A helix phenylalanine, ringed by other hydrophobic side chains, is the landmark of this site on deoxyguanosinetriphosphate triphosphohydrolase from Bacilli. The binder is a nanobody, numbered sequentially rather than by an antibody scheme. All structures and binding effects here are computed; nothing is measured.

Target sequence: MAYKDEQLHEEKVFKDPVHRYVHVRDRVIWDLVGTKEFQRLRRIKQLGTSFLTFHGAEHSRLNHSLGVYEIVRRILINFEDRPKWNQEERLLCLCAALLHDLGHGPFSHSFEKVFKLDHEEFTRQIILGDTEVHQVLSKVSEGFPQKVADVINKTYHDNW

Starting nanobody: QVQLQESGGGSVQAGGSLTLSCAASGYTDDNEMFGWFRQAPGKENEGVAAILLGVGATTYADSVKGRFTISRDNAKDTVYLRMNSLKPEDTAIYYCASMDETDDDWDLPEYWGQGTQVTVSS

The two are predicted to dock like this:
């Protein structure tokens, strides 16, 4: 069985305090969630979120990334008609959603003003560099990490 | 409290190389972001290079791309700036800065070093 087709024996469900349950069945997605580059997002608060919705850990960049992934997952289920989705194309959409925020850090005003920080460029370096994320994505297919990076650049450009 | 100490500054002729070091003390967990800044006489402070610690992603000012490299020593709380092909325009006081992640959601503290002089002569 190809890696991209592997599913977990039991669906993993994360409870999102703000939204609802986040569902993971694909081995690829589970392995990405477990990477050190993704897990570090637990420590990064999502600055600029509405004051009324801002709550400590529930507003972390990790929770945001899982939330966006789940929204896309539900959209893809609704379009699970004809023509059938290619599994790799489905995973491309899901991985891009999961990983779009990967390159964020806790940036002060001084750093942001001086460097014109490019969160998209950091995200690309993580996806394409010598990382656990790259190793997982490379198992999907040749060139898959580049495809994910390109989709993020085109789709999530305004979220940086 | 995190304290940063720069070292490695000095005088060098154009075309030469220097490596700056920034050692952190009082640090209890990984800083997420580290940067080198510089201020030339009569000019405003500018960013030189930055690194996302833990993942190794980097960015550079256009004026130093291809000549400077920021890196981290995984075994030490030390970040480096390797400067090659130095030009008189690189003459400045170089500062390191870090952002340390705290347990407070609203404020991410900045920590700055005292600066180290780099002088590049023609």
């Amino acid at each position: 069985m190809a890696y991209k087709d592997e599913q977990l024996h039991e669906e993993k469900v994360f409870k999102d305090p703000v939204h609802r349950y986040v569902h993971v069945r694909d081995r690829v997605i589970w392995d990405l969630v477990g990477t050190k580059e993704f897990q570090r997002l637990r420590r990064i608060k999502q600055l600029g979120t509405s004051f009324l919705t801002f709550h400590g850990a529930e507003h972390s960049r990790l929770n945001h990334s899982l939330g966006v992934y789940e929204i896309v997952r539900r959209i893809l289920i609704n379009f699970e008609d004809r023509p059938k989705w290619n599994q790799e194309e489905r995973l491309l959409c899901l991985c891009a959603a999961l990983l779009h925020d990967l390159g964020h850090g806790p940036f002060s005003h001084s750093f942001e003003k001086v460097f014109k920080l490019d969160h998209e460029e950091f995200t690309r370096q993580i996806i394409l560099g010598d990382t656990e994320v790259h190793q997982v994505l490379s198992k999907v297919s040749e060139g898959f990490p580049q495809k994910v990076a390109d989709v993020i650049n085109k789709t999530y450009h305004d979220n940086w | 409290q995190v304290q940063l100490q720069e070292s490695g500054g000095g005088s060098v002729q154009a075309g030469g190389s220097l490596t700056l070091s920034c050692a952190a003390s009082g640090y209890t967990d990984d800083n997420e972001m580290f940067g080198w800044f510089r201020q030339a006489p009569g000019k405003e402070n500018e960013g030189v290079a930055a690194i996302l610690l833990g993942v190794g992603a980097t960015t550079y000012a256009d004026s130093v791309k291809g000549r400077f490299t920021i890196s981290r020593d995984n075994a030490k709380d030390t970040v480096y700036l390797r400067m090659n092909s130095l030009k008189p325009e690189d003459t400045a006081i170089y500062y390191c800065a870090s952002m340390d992640e705290t347990d407070d959601d609203w404020d991410l503290p900045e920590y700055w070093g005292q600066g180290t002089q780099v002088t590049v002569s023609s």

That landmark is the target's F111, which the binder initially covers with M33, F37, A97 and M99. The binder's CDR2 lies against target F122 and Q125, while its CDR3 meets target P106 through S110.

Trial 1 is T59Y/E110Y, which is predicted to bind less well than the start. In CDR2, T59 rests against target F122; in CDR3, E110 hydrogen-bonds to target S108 and S110. Tyrosine may be too bulky for either spot, but the variant has no reliable pose to check.

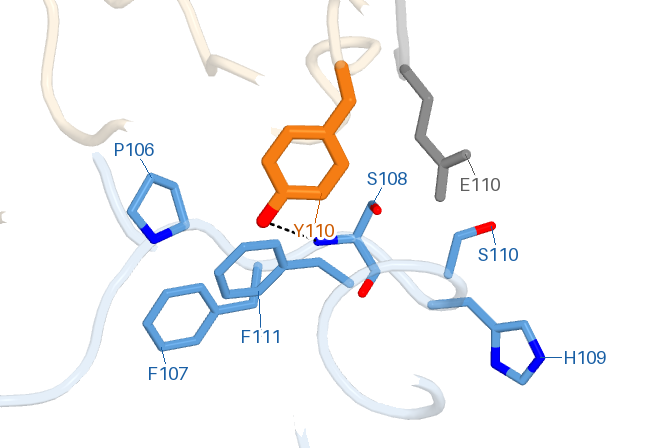
E110Y near target S108, H109 and S110, with the old side chain gray, the new one orange and the target blue. Each close-up shows one of several predicted models, with close polar atoms joined by dashes; the description keeps to bonds found in a majority of the models.

When L52V/T59I is modeled in trial 2, the complex is destabilized. Both sit in CDR2, where L52 only grazes the target around R40 and F122. Valine shortens that reach, and isoleucine removes the hydroxyl of T59. The placement becomes uncertain, leaving the cause open.

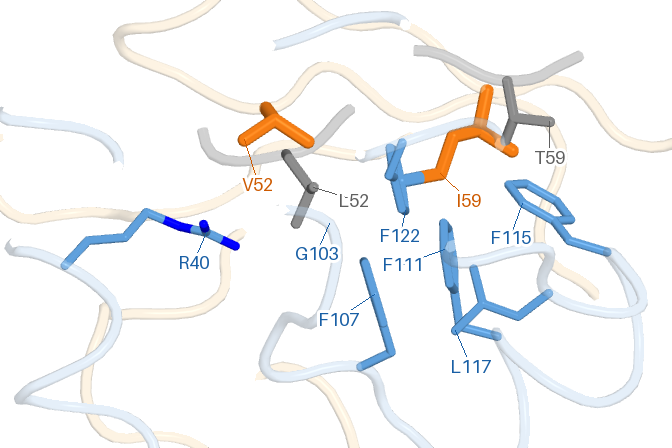
L52V/T59I with target R40, F115, L117 and F122.

Trial 3, D105Y/W106I, looks binding-neutral in the prediction and is not kept. Of these CDR3 residues, D105 skims target K45 and L47, and W106 has no consistent partner. Their replacements merely brush target S50 and H109, so little seems gained or lost.

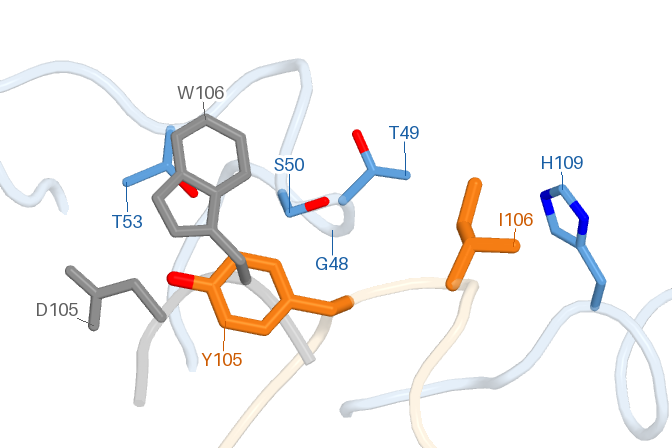
D105Y/W106I near target S50 and H109, with the old binder overlaid on the new pose.

For A57D/E110Y in trial 4, affinity is estimated to fall below that of the running best, still the start. No trustworthy pose emerges. Aspartate puts a charge where CDR2's A57 meets target F122 and Q125, and tyrosine again removes the carboxylate that bonds to the target serines. Either could be costly.

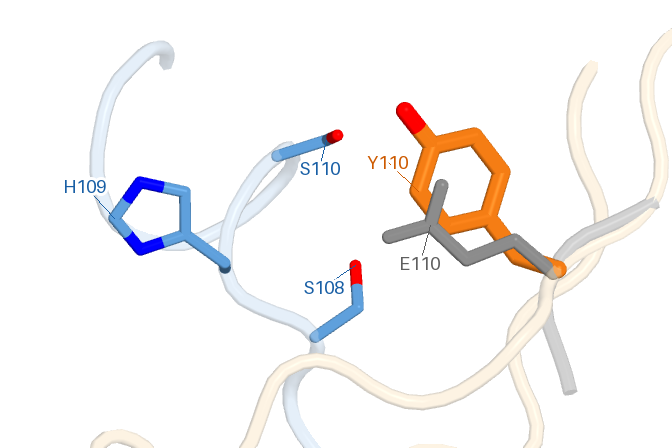
E110Y by target S108, H109 and S110, with the variant overlaid on the earlier design's pose.

Judged against the running best, trial 5's M33I/T59Q improves predicted binding and is carried forward. In CDR1, M33 touches target F107, F111, L117 and F122, whereas I33 meets just G105 and L117. Q59 extends beyond target F122 to L117, D118 and E121, hydrogen-bonding to the D118 backbone. Binder G47 also gains a backbone hydrogen bond with target V114. Glutamine's length and amide plausibly help, though neither substitution is tested alone.

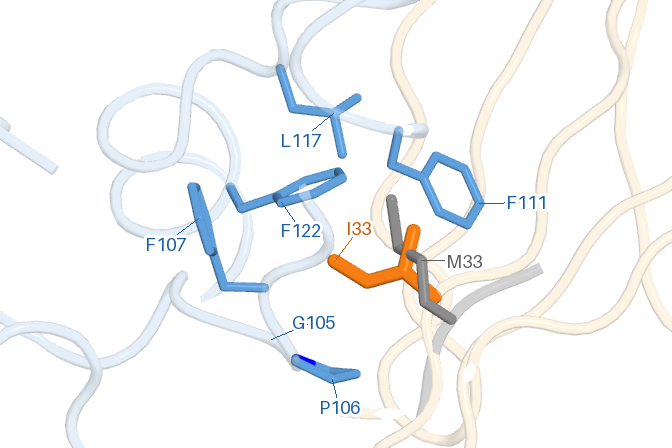
M33I among target G105, F107, F111, L117 and F122.

Modeling Q59D/E101Y in trial 6 destabilizes the complex severely, leaving no dependable pose. Aspartate is shorter than glutamine, cannot donate its hydrogen bond, and brings negative charge toward target D118 and E121. Tyrosine replaces CDR3's E101, which contacts target R43, I44 and P106 and bonds to the I44 backbone.

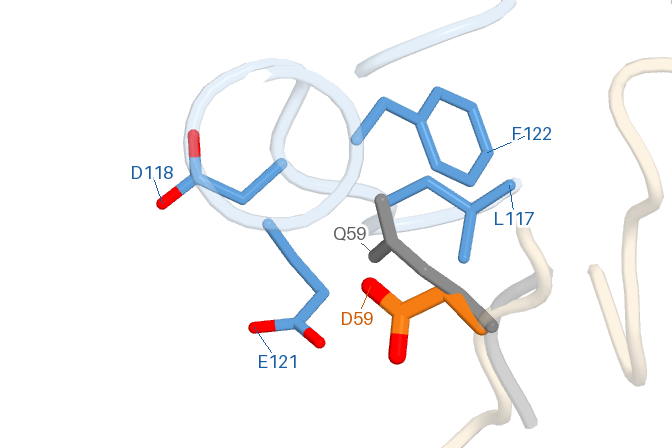
Q59D beside target L117, D118, E121 and F122.

Trial 7, Q59D/M99V, also seems to hurt predicted binding, with the pose again unresolved. Valine shortens the CDR3 methionine that lies across target P106, F107, S108 and F111. Q59D is common to this trial and the previous one, making an acid beside the target's acids the natural suspect.

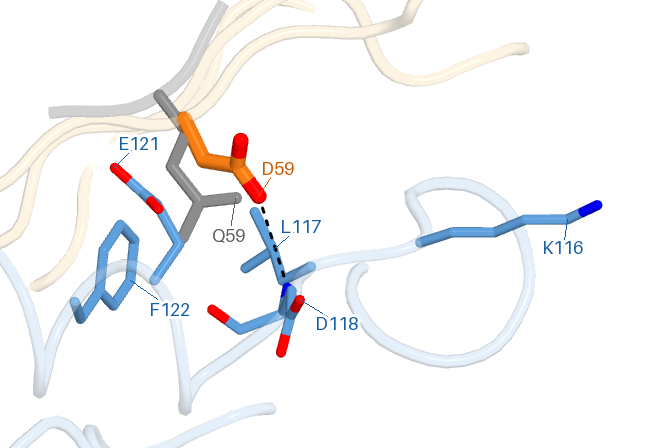
Q59D with target K116, L117, D118, E121 and F122.

In trial 8, D29R/G35L has a higher estimated affinity than the running best and replaces it. Both are in CDR1. D29 gives up a salt bridge to target R43, and R29 finds no lasting partner. Where G35 hardly reaches target F111, leucine nestles against F111 and F115, probably filling a hydrophobic gap. The pose also shifts, with binder E101 pairing with target R40 as binder N31 lets go of it, so credit is hard to assign.

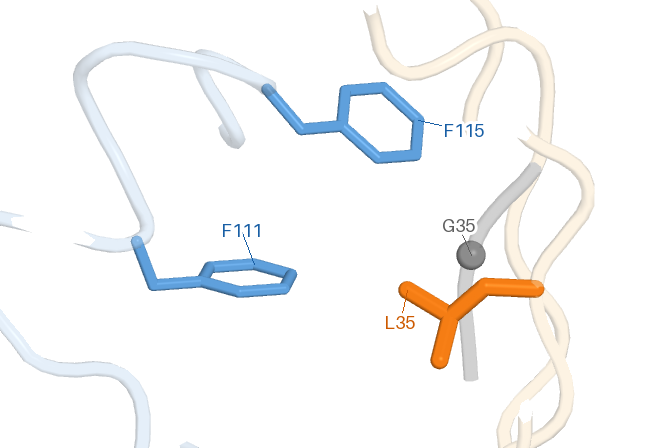
G35L next to target F111 and F115.

Trial 9's T58N/P109Q confers better predicted binding and becomes the running best. CDR2's position 58 keeps its hydrogen bond to target Q125, made through the binder backbone, while CDR3's position 109 loses its contact with target F111. The binder moves, bringing its L35 onto target F107 and its F37 onto target V114, but breaking the E101 salt bridge. The substituted residues' own contacts don't explain the gain.

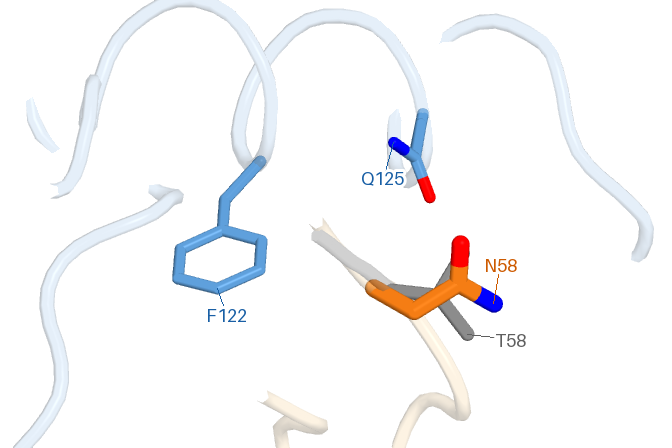
T58N near target F122 and Q125.

With M99G/E101Y modeled in trial 10, the complex is stabilized, and both CDR3 substitutions stay. G99 surrenders most of methionine's contact with target P106 through F111. Y101 trades glutamate's contact with target R43 for I44, K45 and P106, while binder D103 forms a salt bridge to R43. Glycine may let the loop settle so the ring can lie on that surface. E101Y also appeared in trial 6, so its company evidently matters.

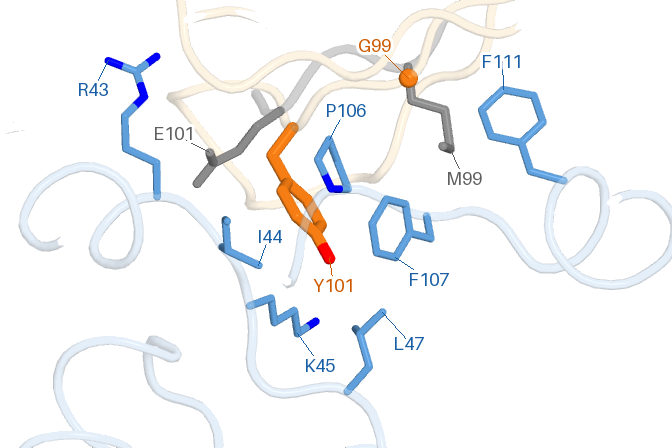
M99G/E101Y with target R43, I44, K45, P106 and F111.

Trial 11, Q59M/D103Y, looks very damaging to predicted binding. M59 keeps glutamine's neighbors but loses the hydrogen bond to the target's D118 backbone. Y103 loses the salt bridge to target R43 and gains nothing stable. Greasier side chains appear to be poor replacements for these polar links.

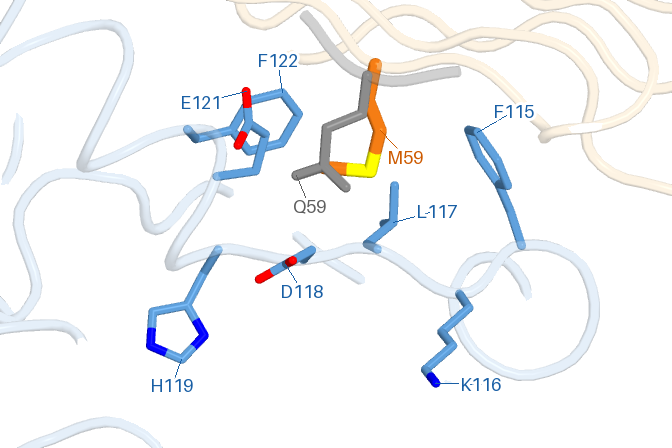
Q59M beside target L117, D118, E121 and F122.

The N31K/S98M variant of trial 12 is expected to bind more weakly than the running best. CDR1's N31 lies against target R40 and R43; lysine loses both, perhaps through charge repulsion. CDR3's position 98 only grazes target F111 either way. Binder D30 and E32 pick up salt bridges to those arginines, but binder I33, F37 and Y101 each lose hydrophobic contact.

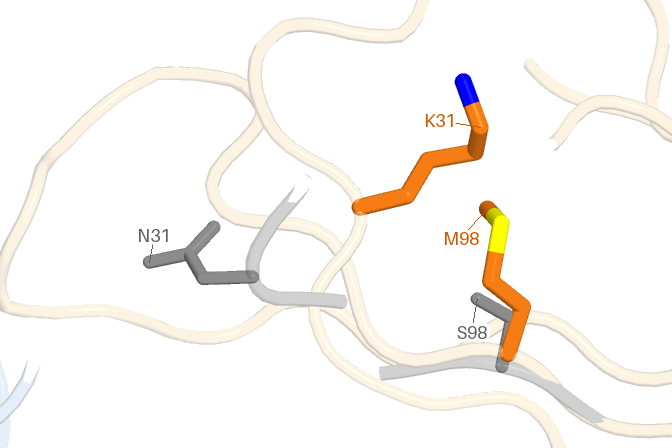
N31K/S98M with the old binder overlaid on the new pose and no target residue close enough to draw.

Against the running best, A57K/D103N in trial 13 diminishes predicted binding. K57 touches target F122 and Q125 just as alanine does, while neutral N103 loses hold of target R43. Together with trial 11, this suggests the charge at binder position 103 matters, though neither trial isolates it.

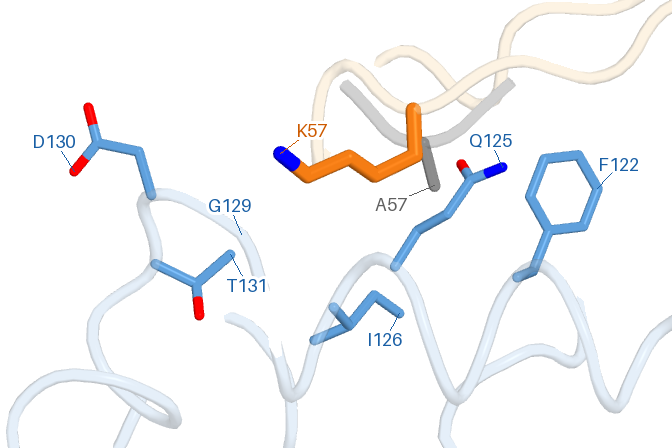
A57K near target F122, Q125 and I126.

When L35Y/A50L is modeled in trial 14, the complex loses stability. Y35 stays on target F111 and adds a hydrogen bond to the target's S108 backbone. In CDR2, L50 spreads beyond alanine's partner, target F115, to F107, F111, L117 and F122. Yet binder F37 loses target F115, and binder N31 and N45 also lose contacts. The extra bulk may crowd the hydrophobic patch.

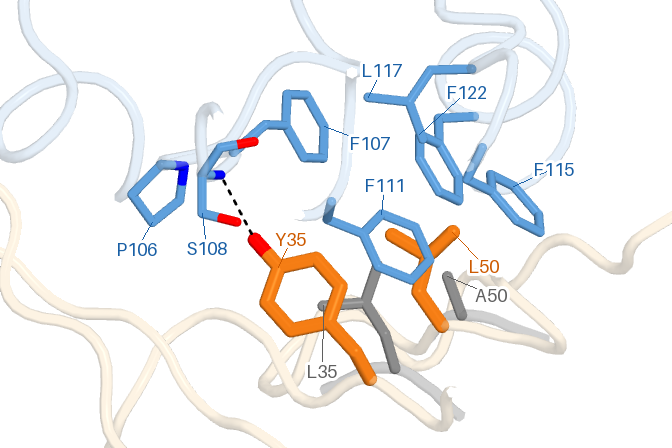
L35Y/A50L among target F107, S108, F111, F115 and F122.

Trial 15, F34M/V55S, seems to help predicted binding and is kept. CDR1's position 34 has no regular target contact before or after. In CDR2, V55 leans on target E37 and I126, whereas serine just skims I126 and T131. Binder A50 regains target L117, but the contacts offer no clear explanation.

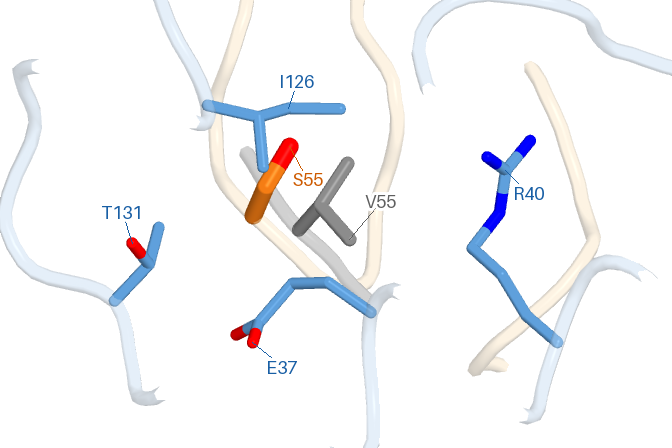
V55S near target E37, I126 and T131.

That variant is the overall best, with a confidently modeled interface and far better predicted binding than the start. It carries D29R/M33I/F34M/G35L/V55S/T58N/T59Q/M99G/E101Y/P109Q.

Final nanobody: QVQLQESGGGSVQAGGSLTLSCAASGYTRDNEIMLWFRQAPGKENEGVAAILLGSGANQYADSVKGRFTISRDNAKDTVYLRMNSLKPEDTAIYYCASGDYTDDDWDLQEYWGQGTQVTVSS

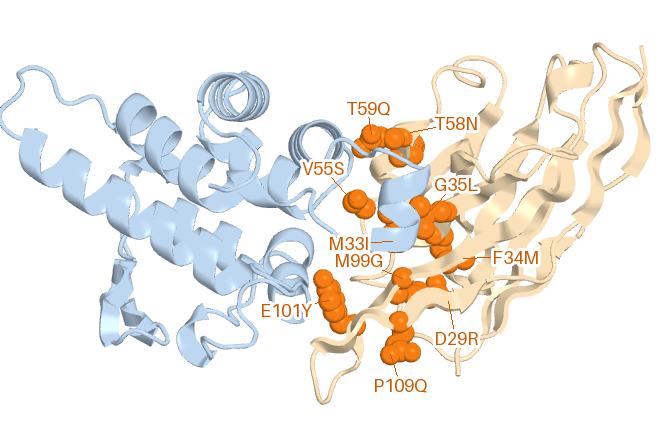
The whole final complex, with the target pale blue, the binder pale orange and side chains that differ from the start as orange spheres.

The predictions favor a snug hydrophobic cover for target F107, F111, V114, F115 and L117, supplied by binder I33, L35, F37, A50, A97, L108 and W112. Around it, they favor glutamine at binder position 59 for the target's D118 backbone, an acid at 103 for target R43, and glutamate at 110 for target S108 and S110. Binder Y101, paired with G99, joins W106 along target R43 through K45, while backbone bonds from binder positions 47 and 58 hold target V114 and Q125.

Since substitutions always come in pairs, the cautions are inferences. The predictions disfavor an acid facing target D118 and E121, lysine at binder position 31, charge at 57, neutralizing 103 or 110, and enlarging L35 and A50 together.